Student: A phenylalanine sits at the start of a helix in this site, beside an open strand edge. The target is a thioesterase domain-containing protein from Thermovenabulum gondwanense, and the binder is a 92-residue minibinder.

Target: MILKGFTTPAMLNQYGVTSFGSLMTAMANAGLEAFRIVKRLETIPDTFTVYFSKPVQLKEDIIIKAEIMEIGRKAGKVEINVENQNGMIAKGVMSVKVLIR

Starting binder: SEELEELENIFQAIDDIILDIIRKLEKKGKELEEIMVILHSNFGGNKVYVEIEFILKDGKASAFYILEKKDKKGKIKKKKYKLDDGEIELEN

In silico complex, binder last:
């Protein structure tokens, strides 16, 4: 299963200031939007694990990339990477539950 | 969505906790390398269980919180349970 060319919205970021809480919120939003836009699935968060490589400079432009890793009938997983011009700032993995409409 | 707004409030509360603990670790001369946040949510429940691990050069510190979504203005109530190495006092 290597065909993971999942299309995610390229988020050209206009955040001038980013706290850990705001960053995690933006990452979670990007992950949920990836399922909604790419797979047309409504989902809710189940677990969220994030790694910050260092205390974050909070006034940098960033790009958030969400990539769906797994999707089943009732659950899914998305990887969320946050980068600035100097490299990786944060990496997260969110599992979701799929809502039945 | 209401669930995203609730997550935002929870993440802001976690941000406050993380920054406070980082300050305490620095006062104790600890060198922080990584932070791991594990969020467990029960849909339909009013409580969120939060585990935060701070990976230090010379060990680790852990904090375990229950965040309650109790008030009419969206205030998050925090409750600390334990810290594994015992060196960090977290807020009451």
């Amino acid at each position: 299963m290597i065909l993971k060319g999942f299309t995610t919205p390229a988020m050209l970021n206009q955040y001038g200031v980013t706290s850990f809480g705001s960053l995690m919120t933006a990452m979670a939003n990007a992950g949920l939007e990836a399922f909604r836009i790419v797979k047309r699935l409504e989902t809710i968060p189940d677990t969220f694990t994030v790694y910050f490589s260092k205390p974050v400079q909070l006034k940098e432009d960033i790009i958030i990339k969400a990539e769906i890793m797994e999707i089943g009938r009732k659950a899914g997983k998305v990887e969320i990477n946050v980068e600035n011009q100097n490299g990786m700032i944060a990496k997260g993995v969110m599992s979701v539950k799929v809502l039945i409409r | 969505s209401e669930e995203l707004e609730e997550l935002e409030n929870i993440f802001q509360a976690i941000d406050d906790i993380i920054l406070d603990i980082i300050r305490k670790l620095e006062k104790k001369g600890k060198e922080l390398e990584e932070i791991m946040v594990i969020l467990h949510s029960n849909f339909g429940g009013n409580k969120v269980y939060v585990e935060i691990e701070f990976i230090l050069k010379d060990g680790k510190a852990s904090a375990f919180y229950i965040l309650e979504k109790k008030d009419k203005k969206g205030k998050i109530k925090k409750k600390k349970y334990k810290l594994d190495d015992g060196e960090i006092e977290l807020e009451n």

How do they fit together?

Tutor: All structures and outcomes here are computed predictions, not measurements. That phenylalanine, target Phe20, meets binder Ile18, Leu19, Ile22 and Ile35. The binder's first helix lies along the target helix, while its first strand pairs with target Phe48, Val50 and Phe52 through backbone hydrogen bonds. Each variant is compared with the working design, meaning the best so far.

Student: How does F11I affect the bound state?

Tutor: It is predicted to destabilise it. Binder Phe11, on the first helix, rests against target Gly21, Met24, Thr25, Ala28 and Phe48. With isoleucine, the binder has no reliable placement. A shorter, branched side chain probably cannot fill this space between the target's helix and strand.

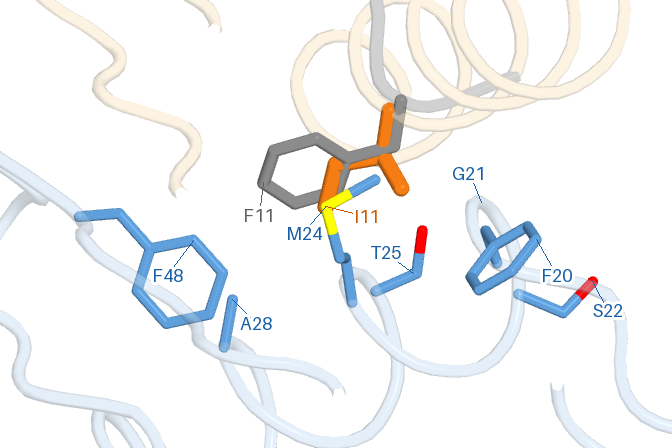
F11I laid onto the earlier pose, with the old side chain gray, the new one orange and target residues, including Met24 and Phe48, blue. These views use one predicted model apiece and draw its polar contacts as dashes; the description keeps to bonds found in a majority of the models.

Student: How does binding shift, if at all, with M36H?

Tutor: Predicted binding hardly shifts, so methionine stays. On the binder's first strand, Met36 touches target Thr49, whereas histidine touches target Tyr51. Trading one neighbour for another appears to be an even exchange.

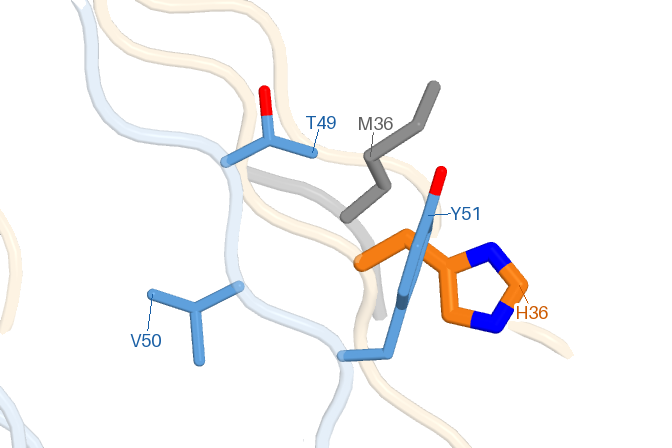
M36H beside target Thr49, Val50 and Tyr51.

Student: Is there any binding benefit from F11M?

Tutor: None, it is a predicted liability. The binder loses the ring lying against target Met24 and Phe48, and no convincing complex emerges. Methionine is hydrophobic but flexible, which suggests that greasiness alone cannot replace a flat, rigid surface here.

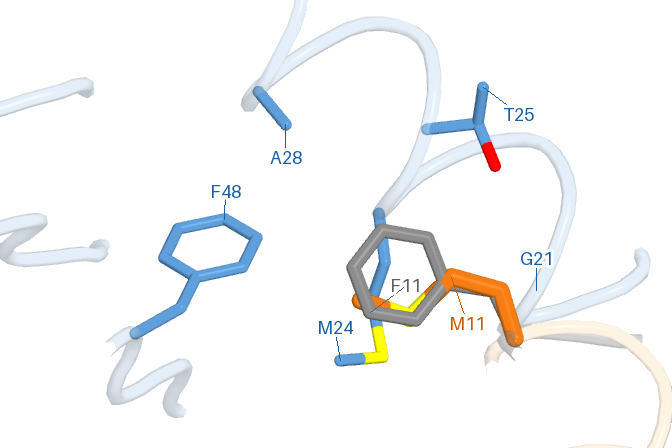
F11M among target Gly21, Met24, Thr25, Ala28 and Phe48.

Student: Which binds more strongly, E34F or the working design?

Tutor: Neither, they look equivalent in the prediction, and glutamate stays. Binder Glu34, on the first strand, only grazes target Tyr51 and Phe52. Phenylalanine likewise just brushes target Phe52 and Ser53, so its ring apparently finds little surface to cover.

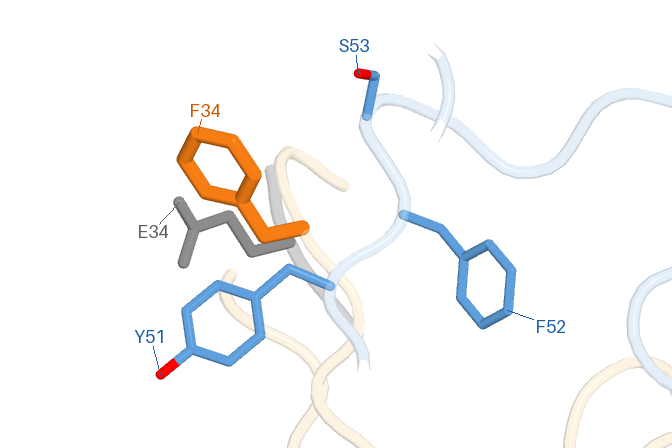
E34F near target Tyr51, Phe52 and Ser53.

Student: Is V37S better, worse or a tie?

Tutor: Worse, as computed. Binder Val37 contacts target Met24 and forms a backbone hydrogen bond with target Val50. With serine, the pose becomes uncertain. Serine could make the same backbone bond, so the likely cost is lost hydrophobic packing, perhaps along with valine's preference for strands.

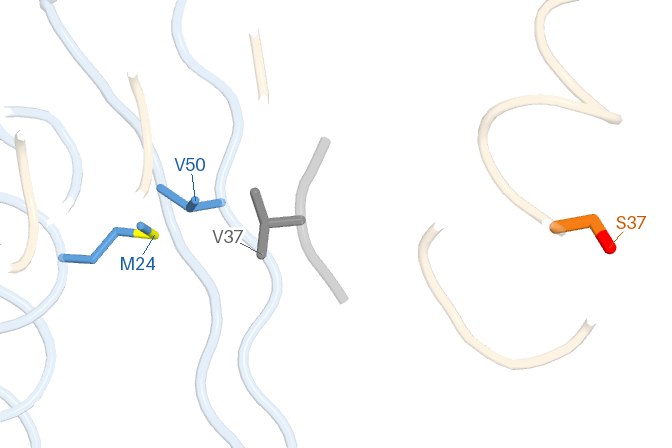
V37S laid onto the earlier pose, with target Met24 and Val50.

Student: What do L7I and F43G together do to the bound state?

Tutor: Its modelled stability is about the same, and neither is kept. Binder position 7, on the first helix, touches target Pro45 with either side chain. The binder's loop residue Phe43 lies against target Ile44, Pro45 and Asp46, while glycine only skims target Lys97. Elsewhere, binder Asp15 gains contact with target Ser19, binder Ile38 meets target Thr49, and binder Glu33 makes a backbone hydrogen bond with target Lys54. These gains may offset the missing ring.

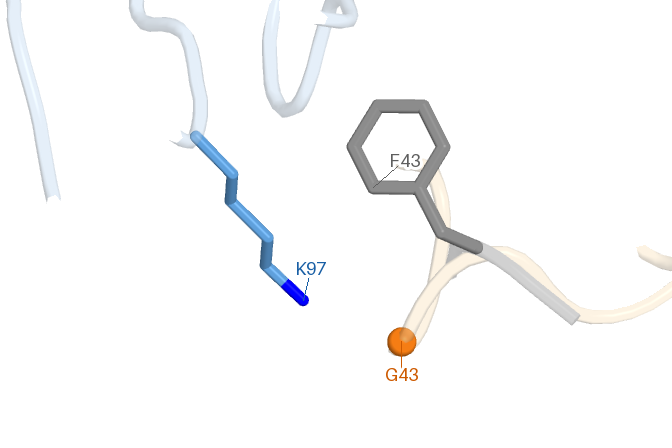
F43G near target Lys97, with the old binder laid onto the new pose.

Student: Does D15V move binding either way?

Tutor: Downward, in the prediction. Binder Asp15, on the first helix, hydrogen-bonds to the backbone of target Phe20 and Gly21. Backbone NH groups at the start of a helix lack their usual partners, and a carboxylate suits them well. Valine's side chain cannot accept those bonds, which may be why no dependable pose remains.

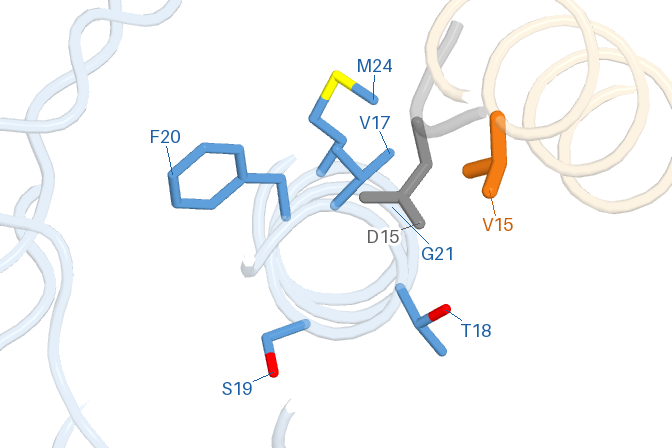
D15V beside target Ser19, Phe20 and Gly21.

Student: Does binding gain anything from E33R?

Tutor: No benefit or harm is predicted, so it is set aside. Binder Glu33, on the first strand, scarcely reaches target Phe52 and Ser53, and arginine is similarly marginal beside target Ser53 and Pro55. Charge seems to matter little at this fringe.

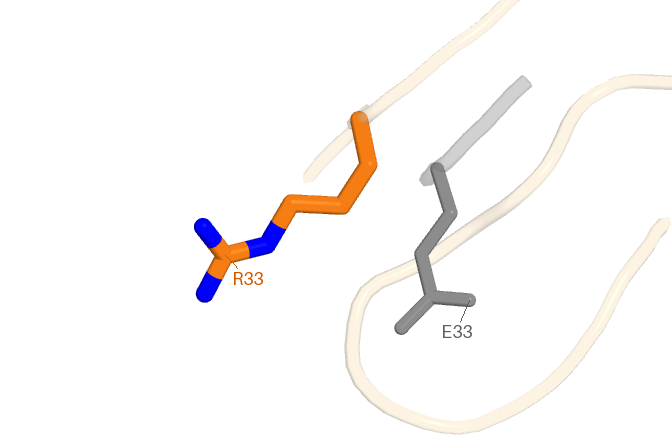
E33R, with no target residue close enough to be drawn.

Student: How does F11V rank against the working design?

Tutor: The working design is expected to bind more strongly. Valine leaves the binder without a clear placement. Smaller even than isoleucine, it presumably cannot span the space from target Gly21 to Phe48 as the ring does.

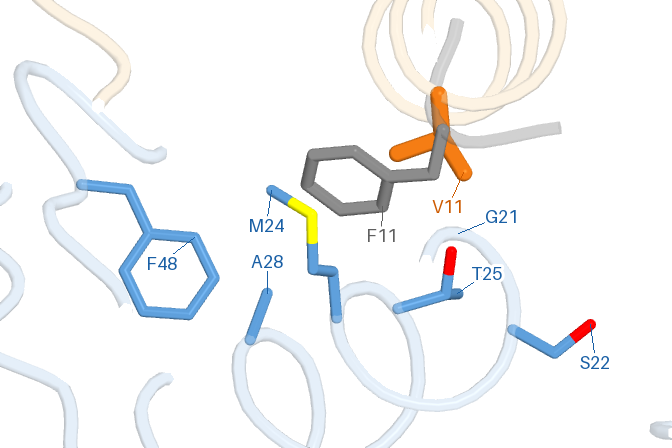
F11V among target Gly21, Met24, Thr25 and Phe48.

Student: Would you call D15F better, worse or tied?

Tutor: Worse, by prediction, with no trustworthy pose. Phenylalanine offers more surface than valine, but it too lacks aspartate's means of bonding to the backbone of target Phe20 and Gly21. Bulk appears to be no substitute for that polar match.

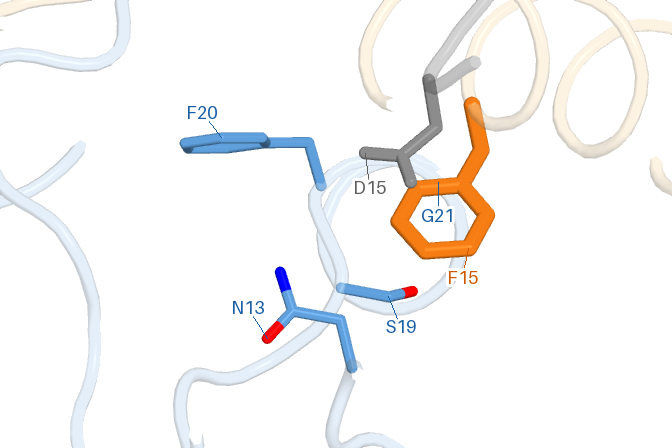
D15F near target Asn13, Ser19, Phe20 and Gly21.

Student: How does the bound state respond to D15L with L19V?

Tutor: It is computed to be less stable. The pair removes binder Asp15's hydrogen-bonding group and shortens binder Leu19, a helix residue touching target Phe20, and the docking becomes uncertain. The other Asp15 variants make that loss a plausible cause, but the substitutions cannot be separated here.

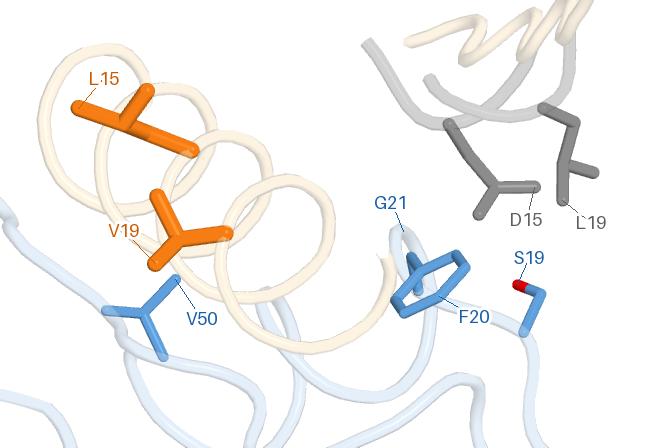
D15L and L19V laid onto the earlier pose, with target Ser19, Phe20, Gly21 and Val50.

Student: Where does binding go with L7I plus F11R?

Tutor: Predicted binding falls. Binder Leu7 normally meets target Pro45, and binder Phe11 sits by target Met24 and Phe48, but this variant has no reliable pose. Burying arginine's charge in that largely nonpolar space would probably be costly. L7I is tolerated in the earlier pair, which points toward F11R without isolating it.

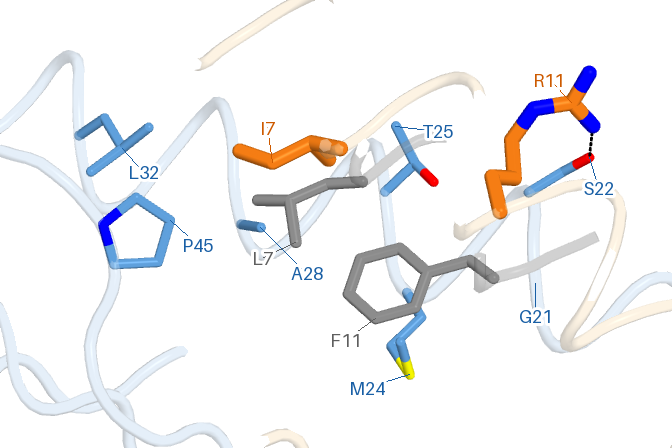
F11R and L7I with target Met24, Thr25, Ala28, Leu32 and Pro45.

Student: Any benefit from F43K?

Tutor: Yes, a predicted benefit, and this becomes the working design. The binder's loop gives up its packing against target Ile44, Pro45 and Asp46, and lysine finds no lasting partner, while binder His40 gains contact with target Thr47. Glycine also removes the ring yet only ties, alongside L7I. Lysine may suit an exposed loop, but the contacts do not really explain the gain.

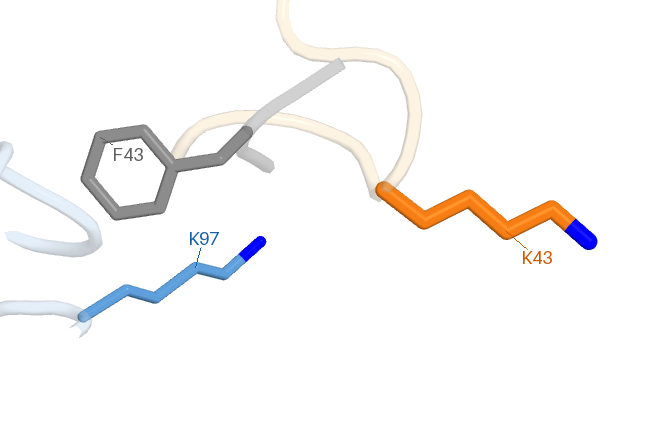
F43K near target Lys97, with the old binder laid onto the new pose.

Student: Which is stronger, F11W or this new working design?

Tutor: The working design, by a large predicted margin. Tryptophan keeps an aromatic side chain, yet no credible complex forms. Its double ring may be too big for the space beside target Gly21, Met24 and Phe48. Together with the other replacements, this suggests a close fit to phenylalanine's size and shape.

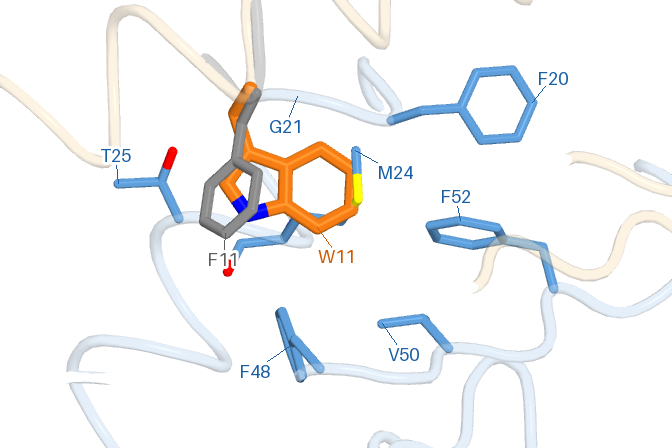
F11W laid onto the earlier pose, with target Gly21, Met24, Phe48 and Val50.

Student: Better, worse or tie for D58T?

Tutor: A predicted tie, so aspartate stays. Neither residue holds a contact with the target from this binder loop. Binder Glu34 picks up contact with target Ser53, to no evident advantage.

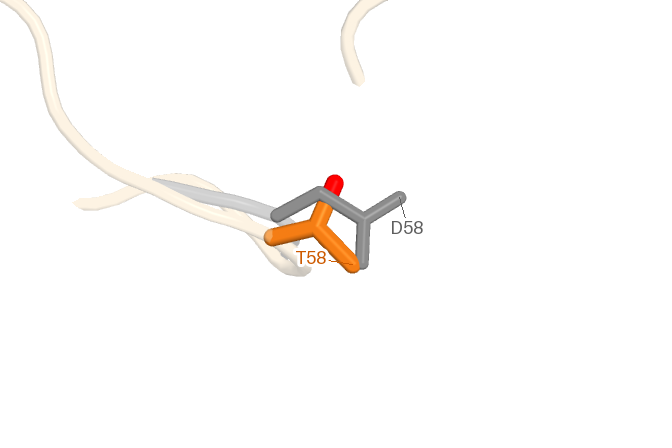
D58T, with no target residue near enough to show.

Student: What is the impact of L4M with E34S on the bound state?

Tutor: It is predicted to be stabilised, and both join the working design. On the binder's first helix, methionine touches target Asn29, as leucine does. On its strand, Ser34 settles against target Tyr51, which glutamate only grazes, while binder Met36 loses a contact it has by now with that tyrosine. A small side chain may fit better beside the ring, or methionine may adapt better to the helix, but neither can take the credit alone.

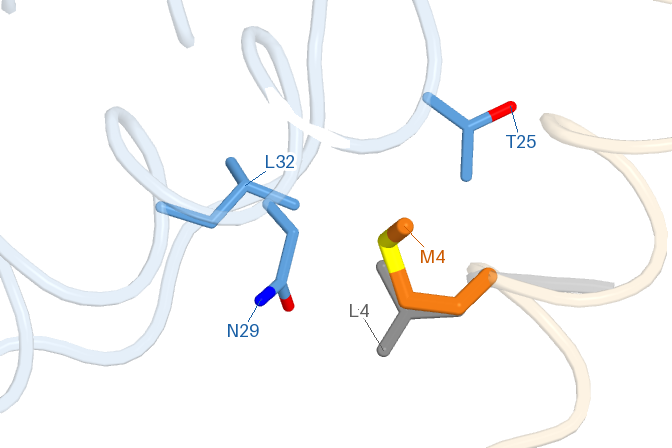
L4M beside target Thr25, Asn29 and Leu32.

Student: Does binding shift with S41F?

Tutor: It shifts far upward in the prediction, and the substitution is kept. Binder Ser41, on the first strand, makes a backbone hydrogen bond with target Asp46. Phenylalanine preserves that bond and adds packing against target Pro45 and Asp46. Aromatic rings sit well on proline, so this may secure the end of the paired strands. That apparently outweighs the contacts lost between binder Ile38 and target Thr49, and between binder His40 and target Thr47.

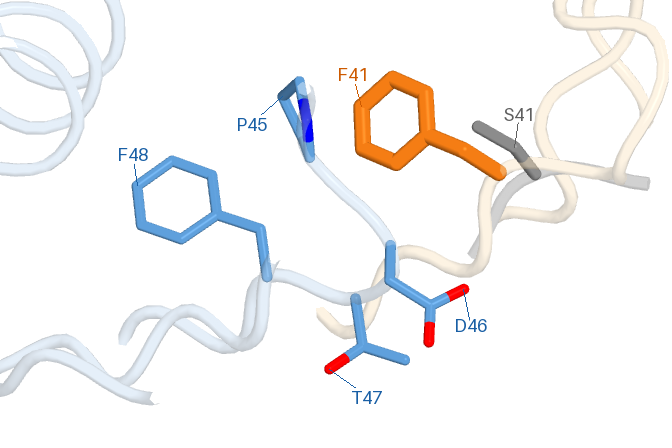
S41F with target Pro45, Asp46, Thr47 and Phe48.

Student: Which design is best overall?

Tutor: The one carrying L4M, E34S, S41F and F43K. Its predicted binding is far better than the starting binder's, and its interface is modelled with confidence.

Final binder: SEEMEELENIFQAIDDIILDIIRKLEKKGKELESIMVILHFNKGGNKVYVEIEFILKDGKASAFYILEKKDKKGKIKKKKYKLDDGEIELEN

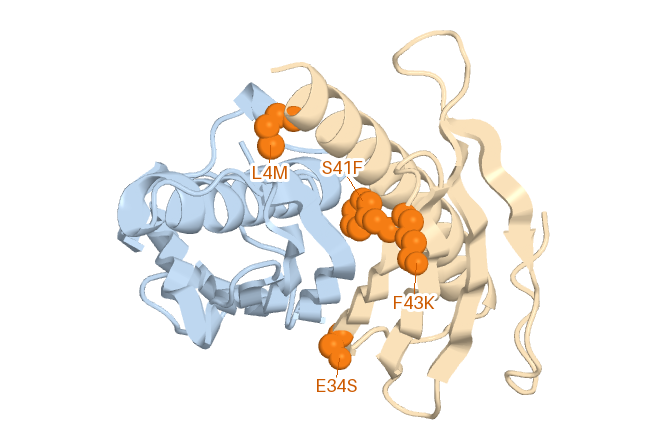
The final complex, with the target pale blue, the binder pale orange and side chains that differ from the start as orange spheres.

Student: So what does this target want from a binder?

Tutor: The predictions favor a helix and a strand working together. On the binder's helix, they favor Phe11 between the target's helix and Phe48, and Asp15 bonding to the backbone of target Phe20 and Gly21, with aliphatic side chains around target Phe20. On the binder's strand, they favor backbone pairing from target Asp46 to Phe52, hydrophobic Val37 against target Met24, and phenylalanine at 41 against target Pro45. Binder Lys43 helps for unclear reasons, and Met4 and Ser34 help as a pair.

Avoid smaller, flexible, charged or bulkier replacements for binder Phe11, hydrophobic replacements for Asp15, and serine at 37. The single substitutions at binder positions 33, 34, 36 and 58 make little predicted difference.